# Nanobody design against a HicB family antitoxin

The target was a type II toxin-antitoxin system HicB family antitoxin, possibly a single domain of it.

Target sequence: MKMEFTAVIKKGEKQFVALCPELDVASQGTTIDKALENLKEACELYVEEMGIPEEANSNKMIVASFEVNKHEVTNSIGS

Starting nanobody, numbered sequentially rather than by an antibody scheme: QVQLQESGGGLVQPGGSLRLSCAASGTGFRLLRAGWYRQAPGKERELVASIKSKTNINYAESVEGRFTISRDNVKNTLYLQMNSLKPEDTAMYYCRDDFIDSWGQGTQVTVSS

Predicted complex (target, then binder):
Amino acid sequence: MKMEFTAVIKKGEKQFVALCPELDVASQGTTIDKALENLKEACELYVEEMGIPEEANSNKMIVASFEVNKHEVTNSIGS
Amino acid sequence: QVQLQESGGGLVQPGGSLRLSCAASGTGFRLLRAGWYRQAPGKERELVASIKSKTNINYAESVEGRFTISRDNVKNTLYLQMNSLKPEDTAMYYCRDDFIDSWGQGTQVTVSS
Repeated sequence: MKMEFTAVIKKGEKQFVALCPELDVASQGTTIDKALENLKEACELYVEEMGIPEEANSNKMIVASFEVNKHEVTNSIGS
Repeated sequence: QVQLQESGGGLVQPGGSLRLSCAASGTGFRLLRAGWYRQAPGKERELVASIKSKTNINYAESVEGRFTISRDNVKNTLYLQMNSLKPEDTAMYYCRDDFIDSWGQGTQVTVSS
């Protein structure tokens, strides 16, 4: 049985860190491909030993982006 | 950067016991396929004990019956219980996880009479 999971990959100081948010499982590798390969193996082993959490069996994963504004704080003394 | 952090080493007399601990510095690292290695000065790093799955636990012949590897799946921590320690167990001990592509600094175990 095949299931699809999400991988979120970010560069750390020396290696890429990959996270599967549905399972809360992470991995690390010197390249994106290695980090992803390690994540796949870790998730497969996690599922084999721990099962799939109930929430991971649904289409609940939403990937979104948003803006954060940087505001200067200005002290005004005056009139 | 995620690294494995070993602890629990020290100086102990022959016949004594120590428990080593290992945890990753990041969340989500489960240590599901991991093991303990050791390296004495001037020697190659060697496997001491490994957990490859729930039912696949292996020990080096020199430590079998004296050392026990285990994992706490709540704390995501790997342990090595070392009993009946001998001077030849003196080494730097490292944990290794198949899903973390680096080594930590290790923890020193010294057994002296």

All structures and binding effects described here were computed predictions, not measurements.

## CDR1 and the target's strands and helix

The first mutant carried R33M in CDR1, where arginine had formed a salt bridge with target E41. The substitution was predicted to weaken binding, and the starting design remained the current lead. The mutant could not be placed reliably on the target. Methionine is long but uncharged, so the likely cost was leaving the acidic E41 without its positive partner.

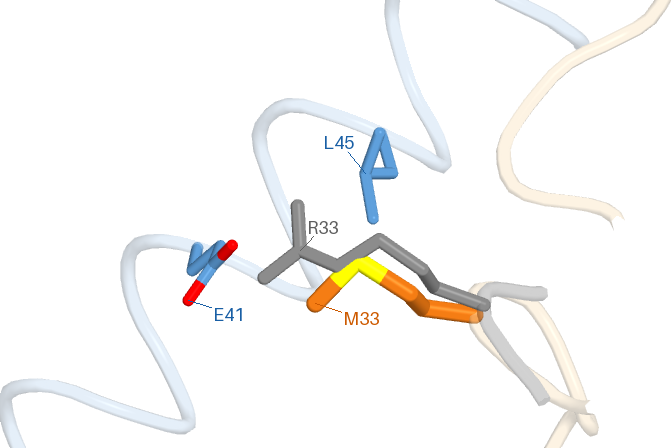
R33M near target E41 and L45, with the old side chain in gray, the new one in orange and target residues in blue. The close-ups each come from a single predicted structure, whose polar contacts are dashed; the discussion ignores those that don't recur across predictions.

F29Y changed a CDR1 phenylalanine that lay against target strand residues A26 and S27. The model expected binding to fall sharply and found no dependable arrangement for the complex. Tyrosine adds only a hydroxyl, which may have lacked room or a hydrogen-bonding partner there.

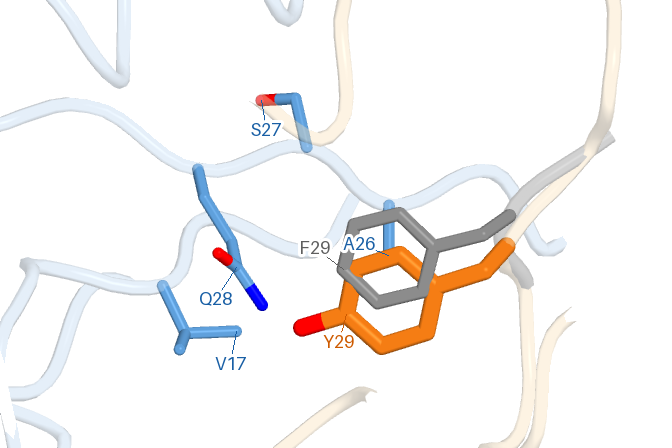
F29Y beside target V17, A26, S27 and Q28.

G28T replaced the CDR1 glycine whose backbone was hydrogen-bonded to the backbone of target A26. Introduced into the current lead, it was a predicted setback for binding, and the mutant's placement was uncertain. Glycine allows close approach and unusual backbone angles, and a branched side chain may have interfered with either.

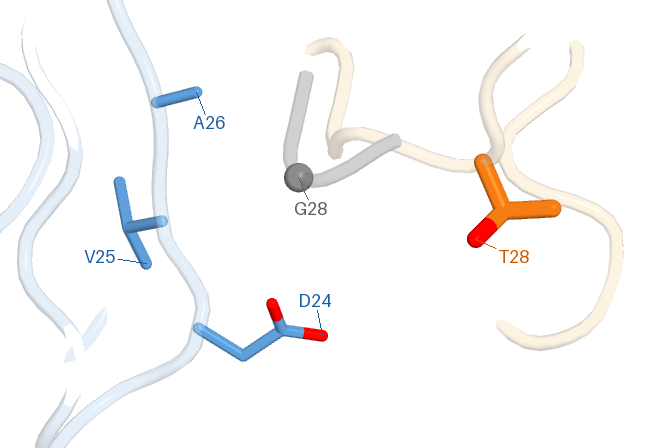
G28T, laid onto the earlier design's pose, near target D24, V25 and A26.

## CDR1 together with the other loops

The next mutant combined T27V, G28A and D101S. Binder T27 had only grazed target A26, G28 had bonded to that residue's backbone, and D101 in CDR3 had made a backbone hydrogen bond to target Q15. The computed verdict was destabilizing for binding. No trustworthy complex emerged, and although losing the glycine was a plausible cause, the substitutions could not be separated.

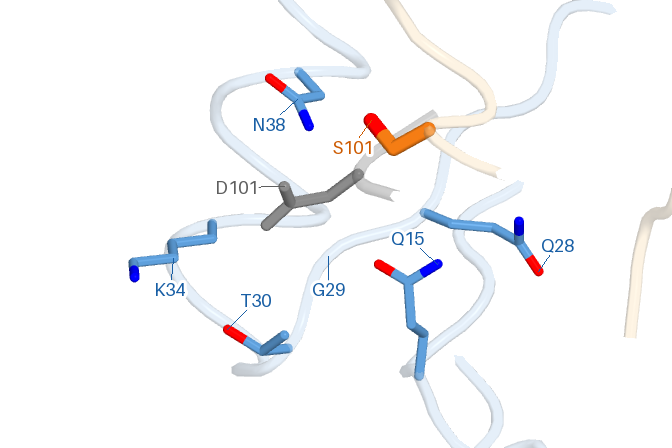
D101S among target Q15, Q28, T30 and N38.

G28A was then paired with L32P and D98S. Besides the glycine's link to target A26, this involved binder L32, which rested on target helix residues L45 and Y46, and D98 in CDR3, which brushed target N38. The predicted association deteriorated greatly, leaving no credible binding mode. Proline could have distorted CDR1 while removing leucine's hydrophobic contact, compounding any cost of G28A.

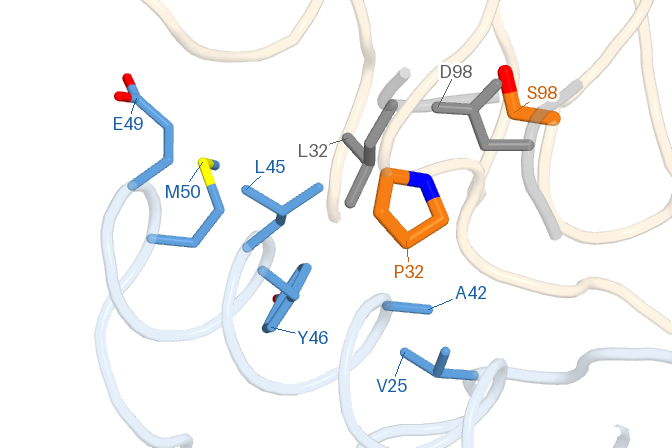
L32P and D98S, with target A42, L45, Y46 and E49.

Another mutant carried L32V, K54H and D98Q. The leucine had met target L45 and Y46, the backbone of K54 in CDR2 had bonded to target E49, and D98 had sat at the edge of target N38. The set was predicted to impair binding severely, and its contacts could not be read with confidence. Valine may have been too short to reach the helix, though either other change could have contributed.

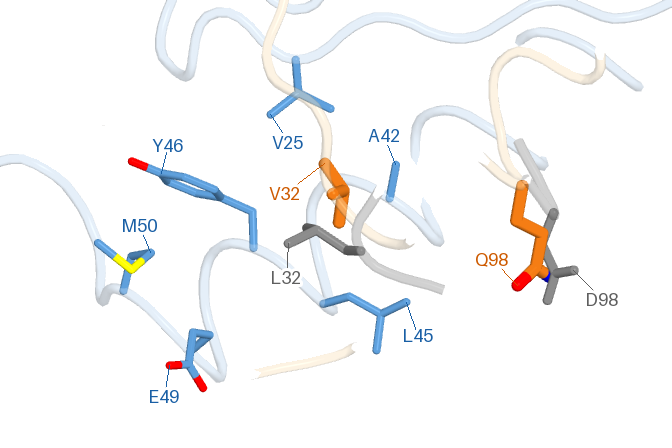
L32V and D98Q, with target A42, L45, Y46 and E49.

F29Y, L32Y and D101H altered the residues that touched target A26 and S27, L45 and Y46, and Q15, respectively. Together they weakened predicted binding by a wide margin, with no reliable pose. F29Y had already done that alone, so this mutant said little about the other substitutions.

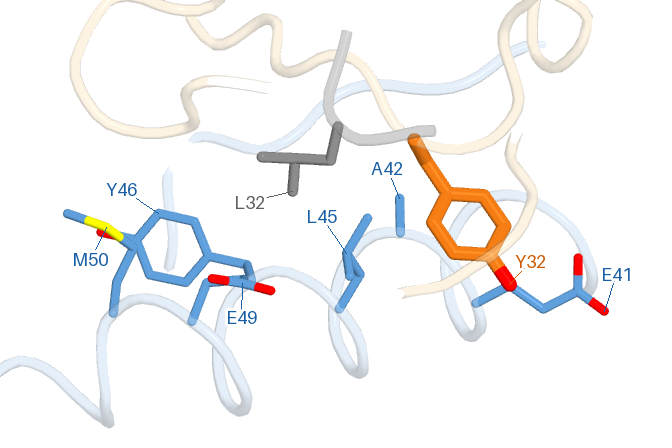
L32Y facing target A42, L45, Y46 and M50.

F29W, S53R and F99Y spanned all the loops. Binder F29 had lain on target A26 and S27, and S53 had just reached target E49. F99 had paired its backbone with target Q28 and set its ring against helix residues N38, E41, A42 and L45. The model expected binding to fall and could not settle on a complex. Every replacement was larger than the original, making crowding a reasonable but unconfirmed explanation.

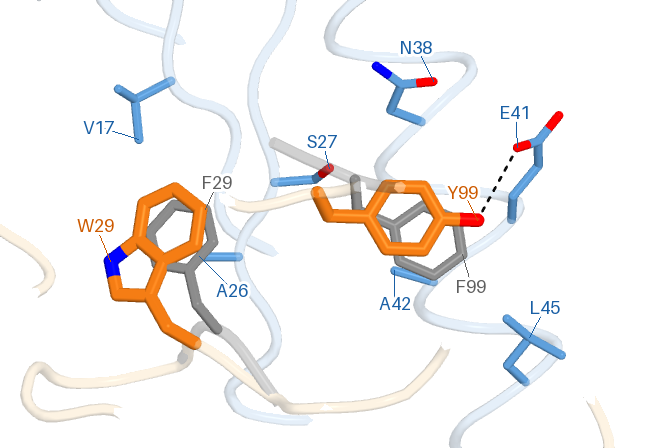
F99Y and F29W, with target A26, S27, N38, E41, A42 and L45.

## The target strand from D24 to Q28

G28H again changed the glycine paired with the backbone of target A26. On its own it was a setback for predicted binding, and the pose was unresolved. Threonine, alanine and histidine had now all appeared here in poorer mutants, alanine only in combinations, which suggested that the position favored having no side chain.

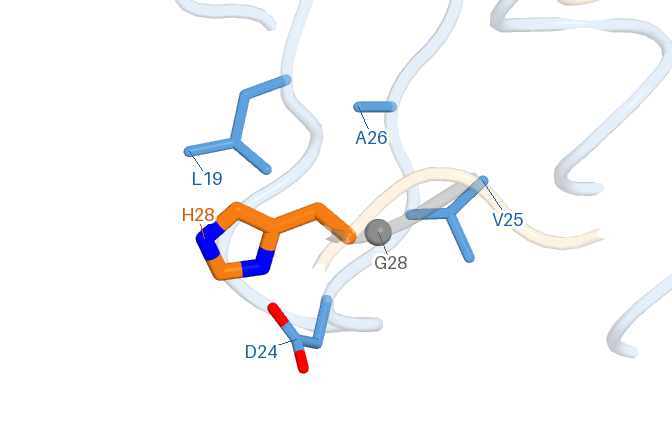
G28H near target L19, D24, V25 and A26.

I100M replaced a CDR3 isoleucine that made only slight contact with target Q28. The modelled verdict was stabilizing for binding, and this mutant became the current lead. Methionine lay along target A26, S27 and Q28, and its backbone bonded to Q28. Its flexible, unbranched chain probably followed the strand better than isoleucine could.

The pose also shifted. Binder T27 reached target L19, G28 gained a backbone bond to target D24, and R30 touched target V25. Binder V2 lost its bond to target Q28, and F29 left target A26 and S27.

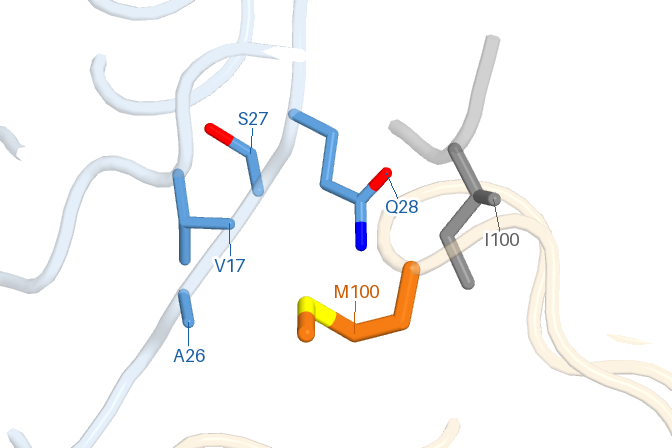
I100M beside target V17, A26, S27 and Q28.

## The target helix and its flanks

R33K, K54S and F99L came together. In the current lead, R33 formed the salt bridge with target E41, while K54 leaned on target E49 and bonded to it through the backbone. F99 touched target S27, E41, A42 and L45 and paired its backbone with Q28. The predicted association improved, making this mutant the current lead.

Binder K33 kept the salt bridge and also lay against E41, consistent with charge being what mattered there. S54 retained the backbone bond to E49 and added another hydrogen bond to it. L99 kept the Q28 pairing and nestled against target N38, E41 and A42. In CDR1, the contacts gained with I100M disappeared and F29 returned to target A26 and S27. A smaller residue at 99 may have seated the loops better, but this mutant could not assign the credit.

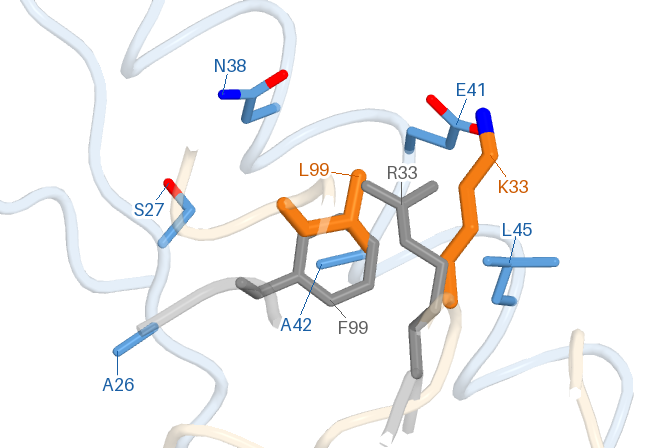
F99L and R33K, with target S27, N38, E41, A42 and L45.

The following mutant carried F29A, S53T and D101N. Binder F29 had covered target A26, S27 and Q28, S53 had hydrogen-bonded to target E49, and D101 had loosely approached target Q15, Q28, T30 and N38. The set improved predicted binding and was carried forward as the current lead.

Binder A29 made no lasting contact, while M100 gained contact with target A26 and S27, perhaps using space the ring had vacated. T53 rested against target E48. N101 lay against target Q15 and hydrogen-bonded to it, including through its backbone; an amide can both donate and accept hydrogen bonds, which suits a glutamine partner. Binder L32 also reached target A42. The gain came despite framework R71 and N73 losing their bonds to target E49, and no single substitution could be credited.

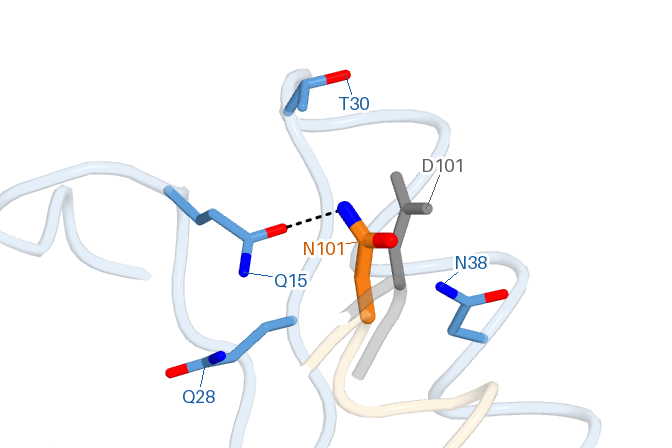
D101N among target Q15, Q28, T30 and N38.

S54N, D98Y and M100R were tested on that lead. Binder S54 had a backbone bond to target E49 and D98 skimmed target N38. M100 lay across target A26 to Q28, with backbone bonds to Q15 and Q28. The combination was predicted to weaken binding greatly, and no convincing complex was obtained. Placing a charge in methionine's snug site was one likely cost, and tyrosine's bulk may have been another.

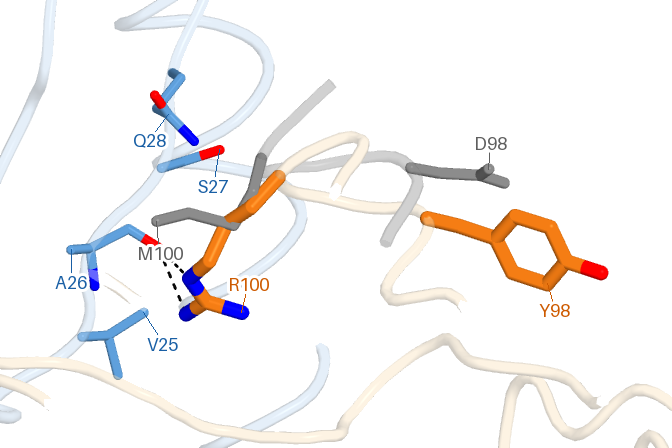
M100R and D98Y, with target V25, A26, S27 and Q28.

## CDR2 and the acidic end of the helix

N56D changed a CDR2 asparagine that had no persistent contact with the target. The model expected binding to hold, and the current lead was kept. Aspartate made no persistent contact either, so its charge was probably too far from the interface to matter.

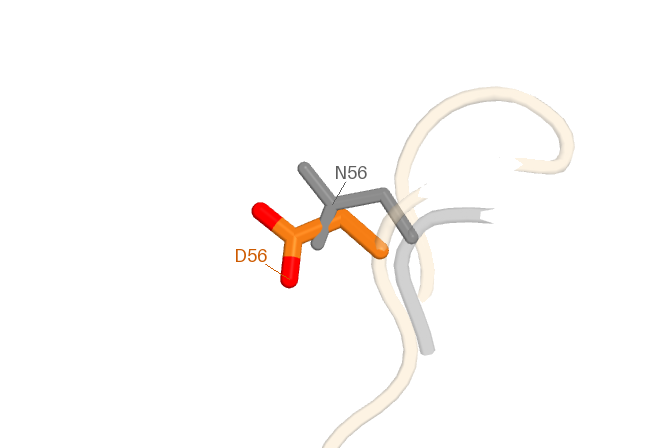
N56D, with no target residue close enough to be drawn.

T53L, S54M and L99I changed residues along the target helix. Binder T53 had touched target E48, S54 had its backbone bond to target E49, and L99 met target N38, E41 and A42 while pairing with Q28. Introduced together, they were a predicted setback for binding.

Binder L53 reached target L45 as well as E48, but M54 lost the backbone bond and scarcely met E49. I99 kept the Q28 pairing and exchanged target N38 for S27. Framework R71 and N73 regained their bonds to E49, while L32 left target A42 and N73 left target M50. Larger hydrophobic residues may have suited this acidic patch poorly, although isoleucine's branching could also have mattered.

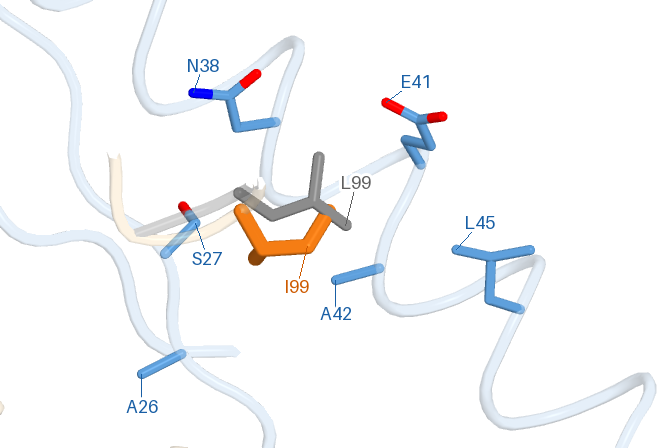
L99I between target S27 and helix residues N38, E41 and A42.

## CDR1 and CDR3 along the strand and helix

G28T, R30K and N101G each altered a hydrogen-bonding residue. Binder G28 had paired with target A26, and N101 had bonded to target Q15. R30 had bonded to the backbones of target L23 and D24 and formed a salt bridge with D24. The computed verdict was strongly destabilizing for binding, with no dependable pose. G28T had been unfavorable alone, and the other changes plausibly removed polar anchors as well.

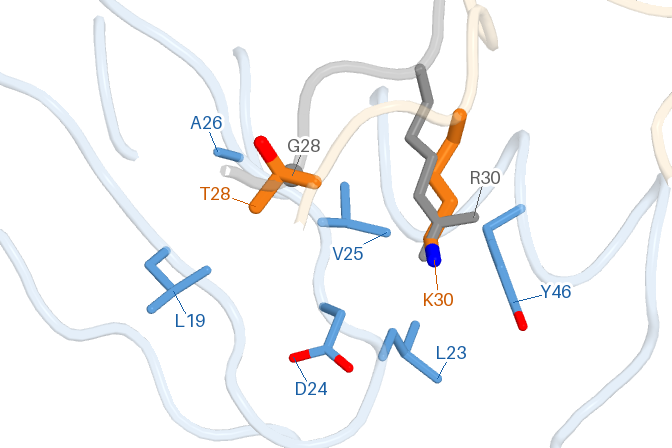
R30K and G28T, with target L23, D24, V25, A26 and Y46.

R30K was also combined with S54G and L99R. The old residues had engaged target L23 and D24, target E49, and target Q28, N38, E41 and A42, respectively. In the model, the association deteriorated sharply.

Binder K30 touched target D24, V25 and Y46 but made neither the salt bridge nor the backbone bonds, suggesting that arginine's broad guanidinium group offered more than charge. G54 kept the backbone bond to E49. R99 bonded to the backbone of target A26 and touched A42, but lost the Q28 pairing and the rest of its helix contacts. Binder L32 also left target L45, and T53 left target E48. The changes at 30 and 99 were both plausible causes.

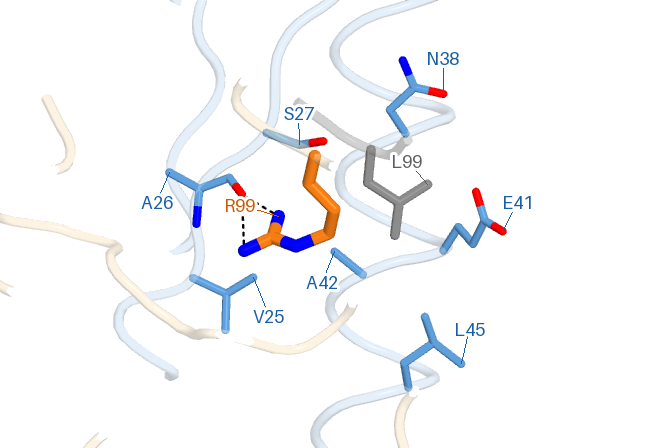
L99R with target A26, S27, N38, E41, A42 and L45.

L99F restored the starting phenylalanine in place of the leucine that paired with target Q28 and touched N38, E41 and A42. The reversion impaired predicted binding, and leucine was retained. The ring kept those contacts and added target S27 and L45, yet binder R30 lost its salt bridge with target D24, and M100 lost its backbone bonds to target Q15 and Q28. The CDR1 contacts seen just after I100M also reappeared. The larger side chain probably shifted the nanobody, gaining local contact at the expense of polar bonds elsewhere.

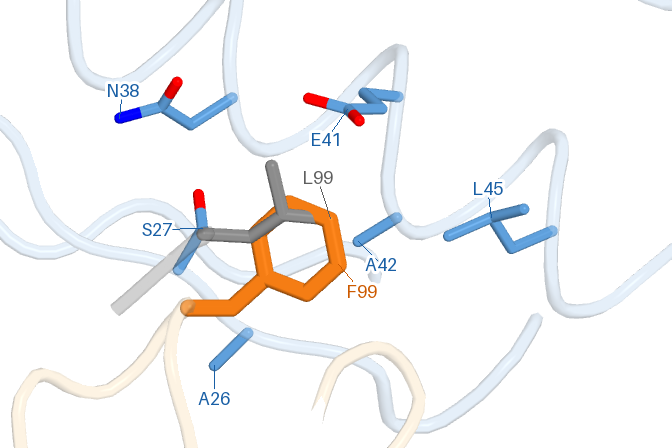
L99F with target S27, N38, E41, A42 and L45.

## The overall best design

The best design carried F29A, R33K, S53T, K54S, F99L, I100M and D101N. It was predicted to bind far better than the starting nanobody, with a confidently modelled interface.

Final sequence: QVQLQESGGGLVQPGGSLRLSCAASGTGARLLKAGWYRQAPGKERELVASIKTSTNINYAESVEGRFTISRDNVKNTLYLQMNSLKPEDTAMYYCRDDLMNSWGQGTQVTVSS

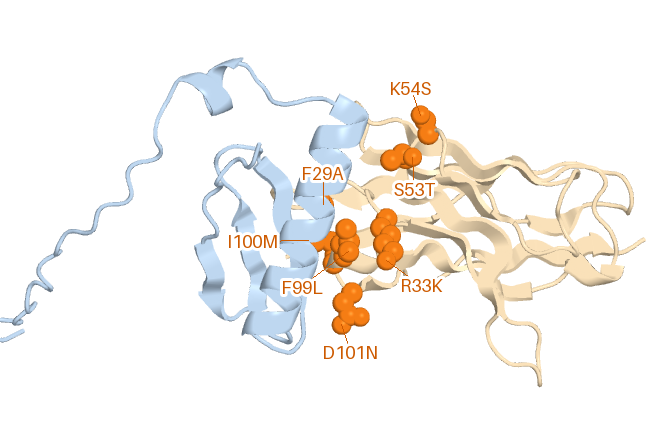
The whole final complex, with the target in pale blue, the binder in pale orange and side chains that differ from the start as orange spheres.

## What this target wants from a binder

Along the target's strands, the predictions favored glycine at binder 28 for backbone pairing with A26, and arginine at 30 for target L23 and D24. They favored flexible methionine at 100 across target A26 to Q28. Asparagine at 101 engaged target Q15 and S102 bonded to target Q28, though neither was tested alone.

Along the helix, they favored a positive residue at binder 33 for target E41, and leucine at 99 against target N38, E41 and A42 with its backbone paired to Q28. Leucine at 32 covered target A42, L45 and Y46, small polar residues at 53 and 54 met target E48 and E49, and framework N73 rested on target M50. The preferences at 32, 53 and 54 came only from combined substitutions.

The clearest things to avoid, by these predictions, were a side chain at binder 28, tyrosine at 29, loss of charge at 33 and, in the best design, phenylalanine at 99. Lysine at 30, arginine at 99 or 100 and replacements of D98 appeared only in poorer combinations. Overall, the models favored side chains that fitted without displacing the hydrogen bonds and salt bridges around them.